# A nanobody at the surface of a bacterial MarR regulator

The nanobody covers a patch of helices and connecting loops near the N-terminus of its target, a bacterial MarR family transcriptional regulator. Aromatic and aliphatic side chains lie here among polar and charged ones. All structures and binding outcomes below come from computation, not measurement.

Target sequence: MSYSLEQRRVYLDMIDQVGQRWLHLFRGDPEMYSAAYWDLLTSLWRAGQPMRKTDALAAMHGIRSAHTAGKYVDAAISRGLILEEDNPRDARSKVLRLAPQTQERLDAFFEEAVGDLVDAARRVEAHQD

Starting nanobody: QVQLQESGGGLVQAGGSLRLSCAASEHTGRLIAAGWFRQAPGKEREFVAAIIVVIGDTYYADSVKGRFTISRDNAKRTQYLQMSSLKPEDTAVYYCAAVYSFFGFDLKGNYNYWGQGTQVTVSS

Numbering is sequential along each chain, not an antibody scheme. Every mutation is in the binder, and each design is built from and compared with the incumbent, the best design so far.

## CDR3 beside target Ser34

Design 1 makes p.Gly104Val and p.Asp106Gln in CDR3 and is predicted to weaken binding greatly. Gly104 only grazes target Ala35, while Asp106 hydrogen-bonds to target Ser34 and the Ala35 backbone. Larger side chains may crowd this spot, but no reliable pose emerges to show it. The starting nanobody remains the incumbent.

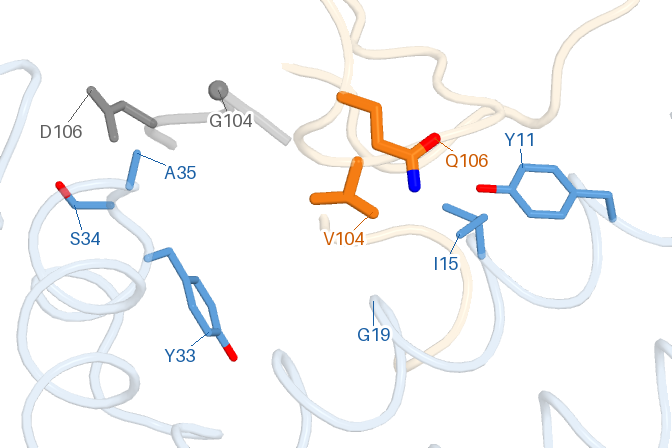
Mutations p.Gly104Val and p.Asp106Gln are overlaid on the incumbent's pose near target Ser34 and Ala35, with old side chains gray, new ones orange and target residues blue. The close-ups each come from a single predicted structure, whose polar contacts are dashed; the text follows the consensus of the predictions, so the two can differ.

## CDR2 and CDR3 around the target loop

Design 2 combines p.Ile55Met and p.Tyr59Asn in CDR2 with p.Leu107Ile in CDR3. It is a poorer predicted binder and is dropped. Ile55 rests against target His24, while Tyr59 and Leu107 both cover target Pro30 and Tyr33. Reshaping these side chains could loosen the packing, although the mutant's placement is uncertain.

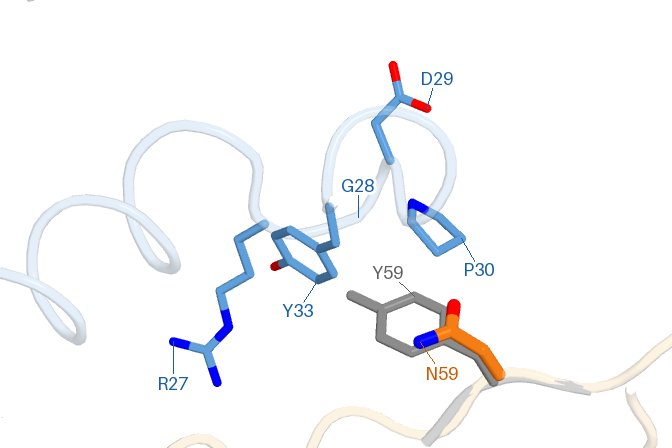
Mutation p.Tyr59Asn is overlaid on the incumbent's pose near target Gly28, Pro30 and Tyr33.

Design 3, with p.Phe102Tyr and p.Leu107Val in CDR3, is predicted to destabilize the complex and is set aside. Phe102 sits against target Gly19, Trp22, Leu23 and Trp38. This nonpolar site may disfavor a hydroxyl, and valine shortens the reach toward target Pro30. Without a dependable pose, both explanations are tentative.

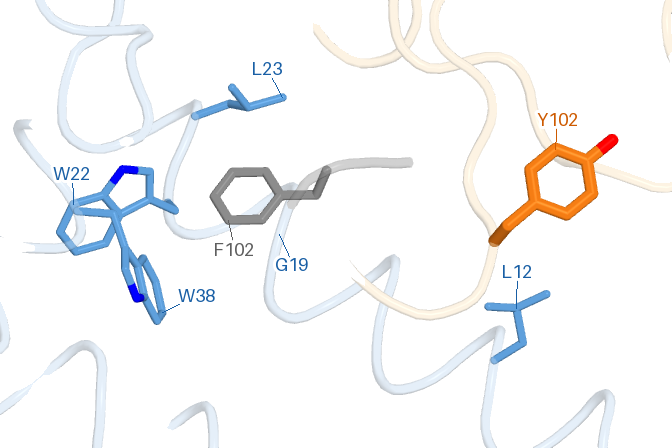
Mutation p.Phe102Tyr is superimposed on the incumbent's pose beside target Gly19, Trp22, Leu23 and Trp38.

Design 4 pairs p.Asp57Thr in CDR2 with p.Phe103His in CDR3 and is expected to be a weaker binder, so the incumbent stays. Threonine lacks the charge behind Asp57's salt bridge to target Arg27, and histidine is more polar than the phenylalanine touching target Ile15. Either could matter; the new contacts are unresolved.

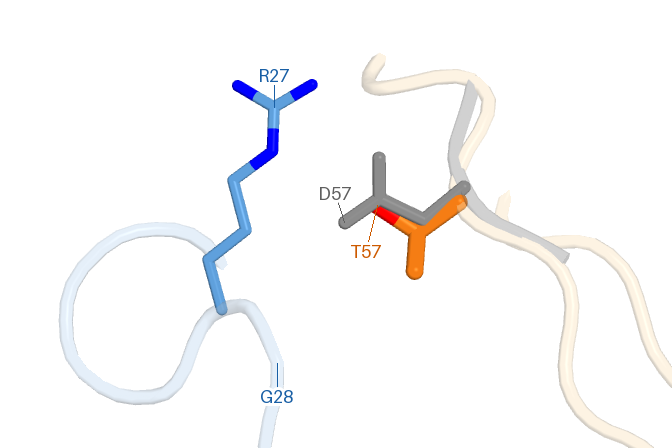
Mutation p.Asp57Thr is overlaid on the incumbent's pose beside target Arg27 and Gly28.

Design 5 carries p.Ile55Leu in CDR2 and p.Lys108Tyr in CDR3 and is predicted to strengthen binding. Leu55 keeps isoleucine's contact with target His24 and backbone hydrogen bond to Arg27, and adds packing against target Leu23 and Arg27. Tyr108 trades a salt bridge with target Glu31 for contact with Pro30.

Elsewhere, Phe103 gains target Trp38 and Phe105 gains target Tyr33, while Tyr59 loses some packing and Leu107 loses its backbone hydrogen bond. Broader nonpolar contact plausibly outweighs the losses, though neither mutation is isolated. Both are carried forward.

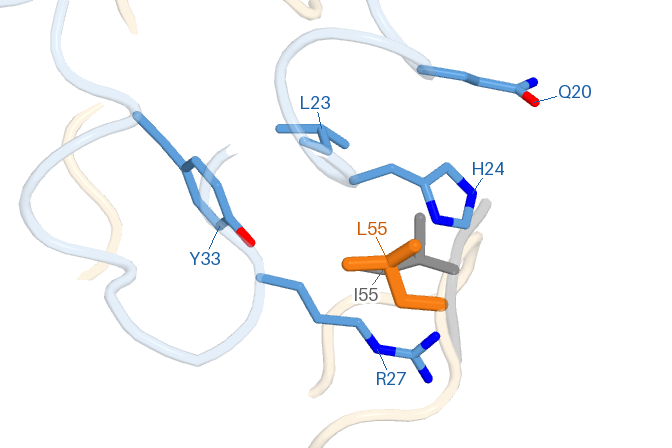
Mutation p.Ile55Leu is shown with target Leu23, His24, Arg27 and Tyr33.

## CDR2 across target Arg27 and Pro30

Design 6 introduces p.Val54Pro, p.Asp57Val and p.Tyr59Phe, all in CDR2, and is predicted to diminish binding sharply. It yields no trustworthy pose and is discarded. Val54 only brushes target Gln20 and Leu23, but proline could distort the binder's loop. Val57 cannot form the salt bridge to target Arg27, and Phe59 removes a hydroxyl near target Pro30.

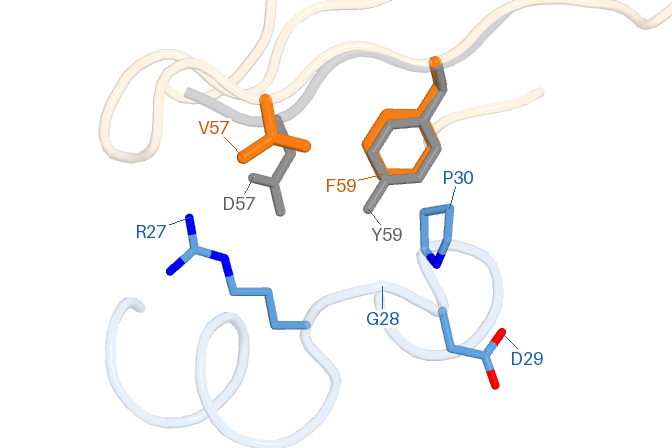
Mutations p.Tyr59Phe and p.Asp57Val are laid over the incumbent's pose near target Arg27 and Pro30.

Design 7, with p.Asp57Trp, p.Tyr59His and p.Tyr108Met, is a much poorer predicted binder and is not kept. A bulky ring replaces the acid paired with target Arg27, and both tyrosines touching target Pro30 disappear. Crowding and lost pairing are possible causes, but the mutant cannot be placed reliably.

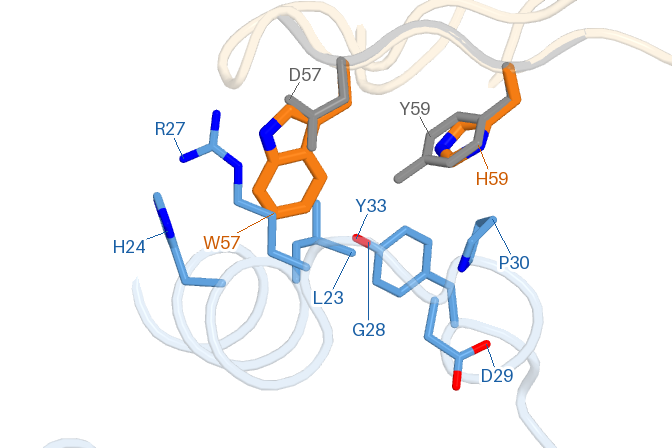
Mutations p.Tyr59His and p.Asp57Trp are overlaid on the incumbent's pose by target Arg27, Pro30 and Tyr33.

Design 8 joins p.Tyr59Val to p.Gly109Glu in CDR3 and is predicted to destabilize the complex severely, leaving the incumbent in place. Tyr59 lies against target Pro30, whereas Gly109 has no stable target contact. The new geometry is uncertain; glutamate might restrict a backbone shape that glycine allows.

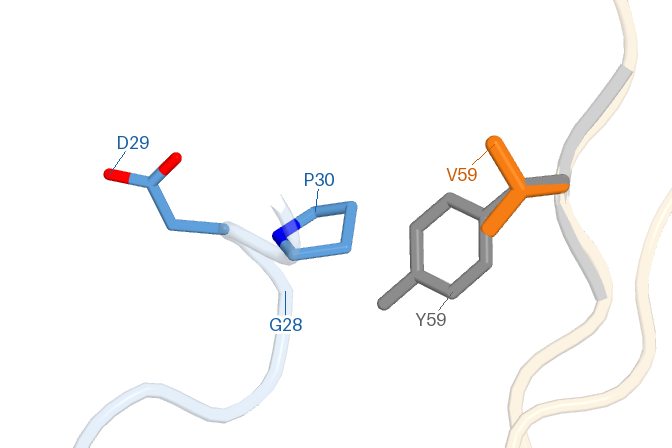
Mutation p.Tyr59Val is superimposed on the incumbent's pose near target Gly28, Asp29 and Pro30.

Design 9 pairs p.Ile52Val with p.Tyr59Val in CDR2 and is predicted to boost binding, becoming the incumbent. The smaller side chains keep their partners: target Tyr33 for Val52 and target Pro30 for Val59. Val54 gains a backbone hydrogen bond to target His24, Leu55 reaches target Tyr33, and Asp57 hydrogen-bonds to that tyrosine while giving up packing against target Arg27.

Less bulk may let CDR2 settle more snugly. Since design 8 shares Val59, its result probably reflects Glu109 or the absence of Val52.

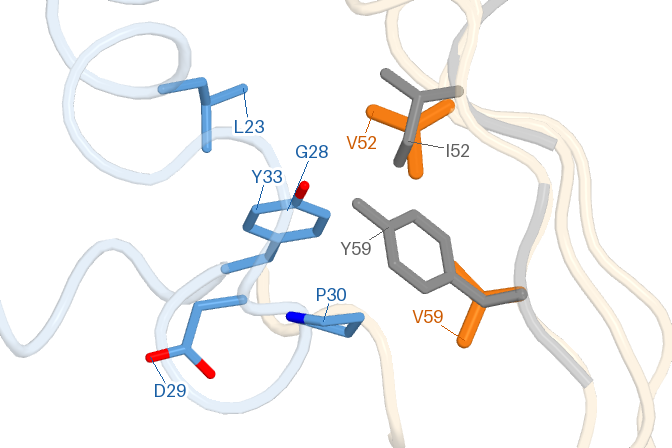
Mutations p.Tyr59Val and p.Ile52Val are shown with target Leu23, Pro30 and Tyr33.

## The target helix around Gln20 and His24

Design 10 makes p.Val54Tyr and p.Leu55Tyr and is expected to be a far weaker binder. Val54 nestles against target Gln20, and Leu55 against target Leu23, His24 and Tyr33. Paired rings may be too large here, though no convincing pose confirms this. Neither is retained.

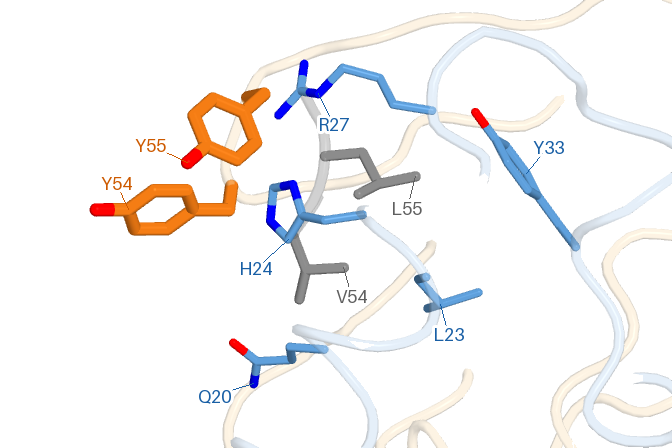
Mutations p.Leu55Tyr and p.Val54Tyr are overlaid on the incumbent's pose near target Gln20, Leu23 and His24.

In design 11, p.Val54Leu, p.Leu55Asp and p.Phe103Ile are predicted to weaken binding greatly and are dropped. The mutant's contacts are unknown. Leu54 adds bulk near target Gln20, Asp55 would put charge in a largely nonpolar site, and Ile103 removes the ring touching target Ile15 and Trp38. Any could contribute.

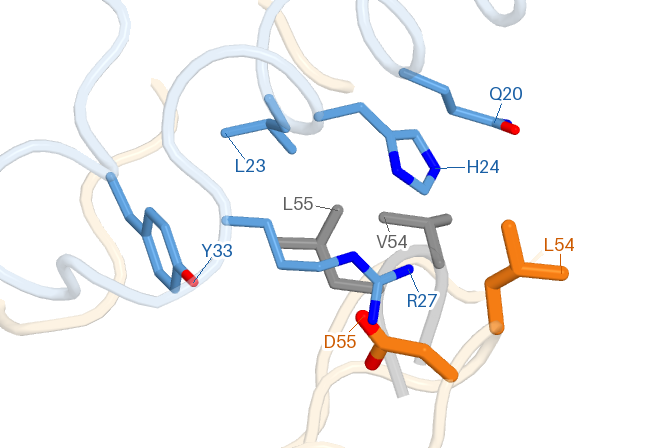
Mutations p.Leu55Asp and p.Val54Leu are laid over the incumbent's pose beside target Gln20, Leu23 and His24.

Design 12, with p.Val54Gln and p.Leu107Val, is a poorer predicted binder, so the incumbent holds. Gln54 still touches target Gln20 but loses the backbone hydrogen bond to His24. Val107 keeps its packing and backbone bond with target Tyr33 but no longer reaches Pro30. Tyr108 also leaves that proline, and Phe105 leaves target Leu23. New packing between Asp57 and target Tyr33 apparently does not compensate.

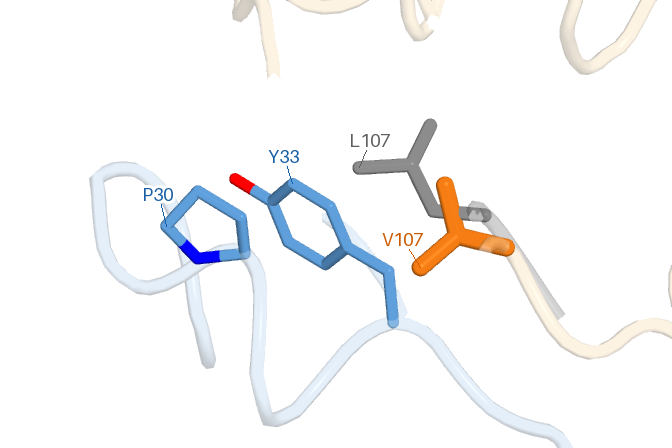
Mutation p.Leu107Val is shown beside target Pro30 and Tyr33.

Design 13 combines p.Arg30Lys in CDR1 with p.Tyr100Gln and p.Phe102Tyr in CDR3. It is predicted to diminish binding sharply and is rejected. Lys30 loses arginine's hydrogen bond to target Gln20, and Gln100 loses a faint contact with target Asp16. Tyr102 keeps target Gly19 and Leu23 but exchanges Trp22, Ala35 and Trp38 for polar Asp16 and Gln20, while binder Val54 loses its hold on the helix. As in design 3, the hydroxyl may suit the nonpolar site poorly, although neither design isolates it.

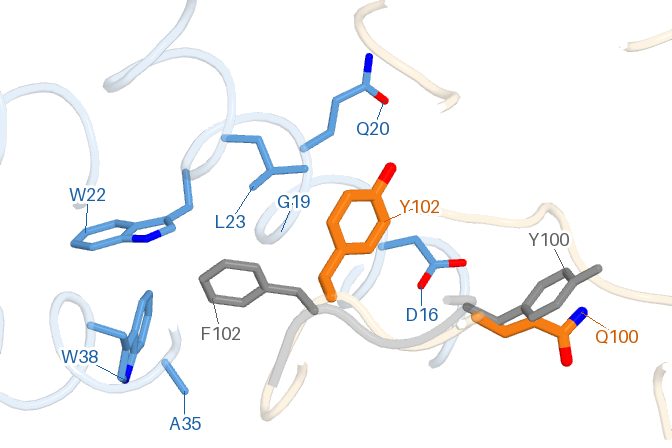
Mutations p.Phe102Tyr and p.Tyr100Gln are shown with target Asp16, Gln20, Trp22 and Trp38.

With p.Val54Tyr and p.Leu55Ser, design 14 is expected to be a much weaker binder and is set aside. No pose is credible, but serine would offer little packing against target Leu23, His24 and Tyr33. Tyr54, shared with design 10, may also fit badly beside target Gln20.

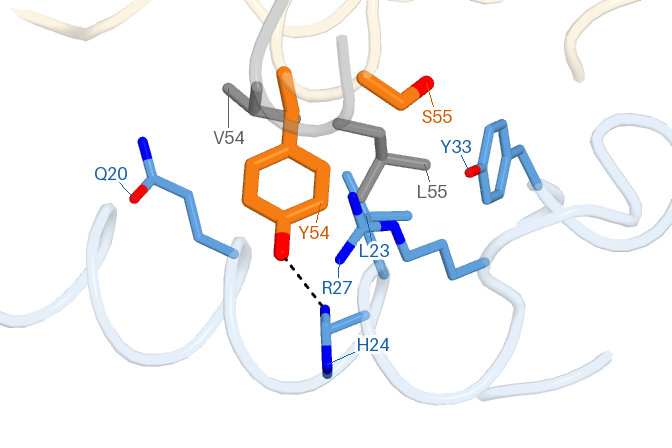
Mutations p.Val54Tyr and p.Leu55Ser are shown near target Gln20, Leu23, His24 and Tyr33.

## The CDR1 and CDR3 periphery

Design 15 combines p.Arg30Lys with p.Asn110Gly and p.Asn112Asp in CDR3. It is predicted to stabilize the complex and becomes the incumbent. Lys30 only skims target Gln20, to which arginine hydrogen-bonds, and binder positions 110 and 112 have no persistent target contact before or after. The contacts do not explain the gain.

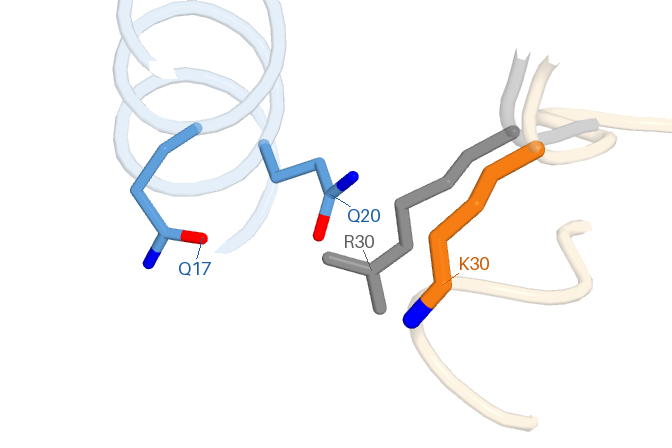
Mutation p.Arg30Lys is shown near target Gln17 and Gln20.

## CDR2 against target Tyr33

Design 16 makes p.Leu55Phe and p.Asp57Gly and is a far poorer predicted binder, so neither is kept. Phe55 touches the same target residues as leucine but loses the backbone hydrogen bond to Arg27. Gly57 forfeits the hydrogen bond to target Tyr33, and Val54 loses its own to target His24. A larger ring or a more flexible loop may shift the CDR2 backbone.

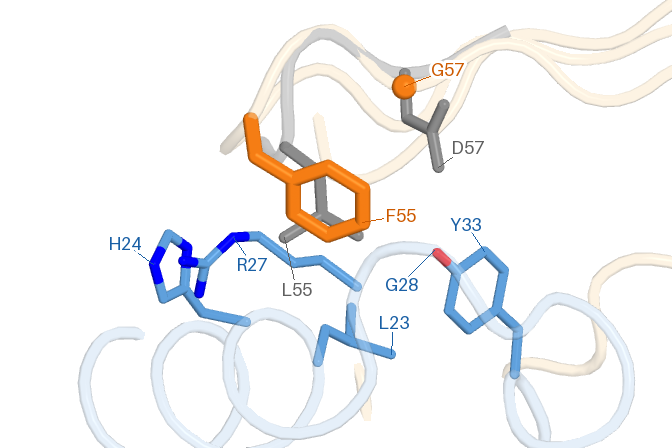
Mutations p.Leu55Phe and p.Asp57Gly are shown with target Leu23, His24, Arg27 and Tyr33.

## The whole interface

Design 15 is the overall best, carrying p.Arg30Lys, p.Ile52Val, p.Ile55Leu, p.Tyr59Val, p.Lys108Tyr, p.Asn110Gly and p.Asn112Asp. It is expected to be a far stronger binder than the start, with moderate confidence in its modelled interface.

Final nanobody: QVQLQESGGGLVQAGGSLRLSCAASEHTGKLIAAGWFRQAPGKEREFVAAIVVVLGDTVYADSVKGRFTISRDNAKRTQYLQMSSLKPEDTAVYYCAAVYSFFGFDLYGGYDYWGQGTQVTVSS

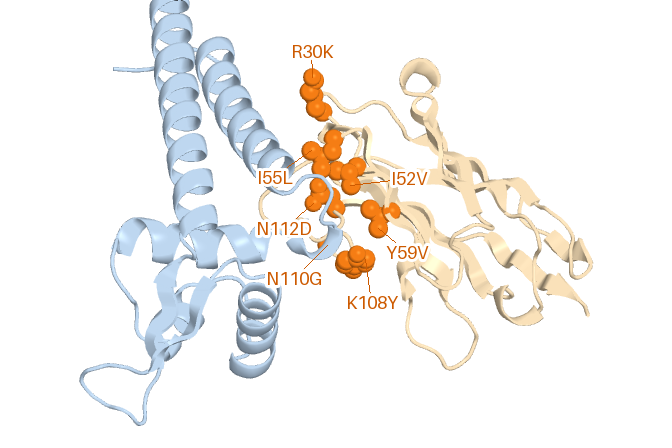
The final complex is shown with the target pale blue, the binder pale orange and side chains that differ from the start as orange spheres.

The predictions favor a nonpolar core in CDR3: Phe102 against target Trp22, Leu23 and Trp38, Phe103 against target Ile15 and Trp38, and Phe105 against target Leu23 and Tyr33. Leu107 spans target Pro30 and Tyr33, with Tyr108 alongside on target Glu31. In CDR2 they favor modest aliphatic side chains, valine at 52, 54 and 59 and leucine at 55, with backbone hydrogen bonds to target His24 and Arg27 intact. Asp57 and Asp106 supply polar anchors to target Tyr33 and Ser34, respectively.

Because every design changes several residues, advice on single positions is inference. The predictions argue against larger residues or proline at binder position 54, rings or polar groups at 55, tyrosine at 102, β-branched residues at 107, and replacing Phe103, either anchoring aspartate, Gly104 or Gly109.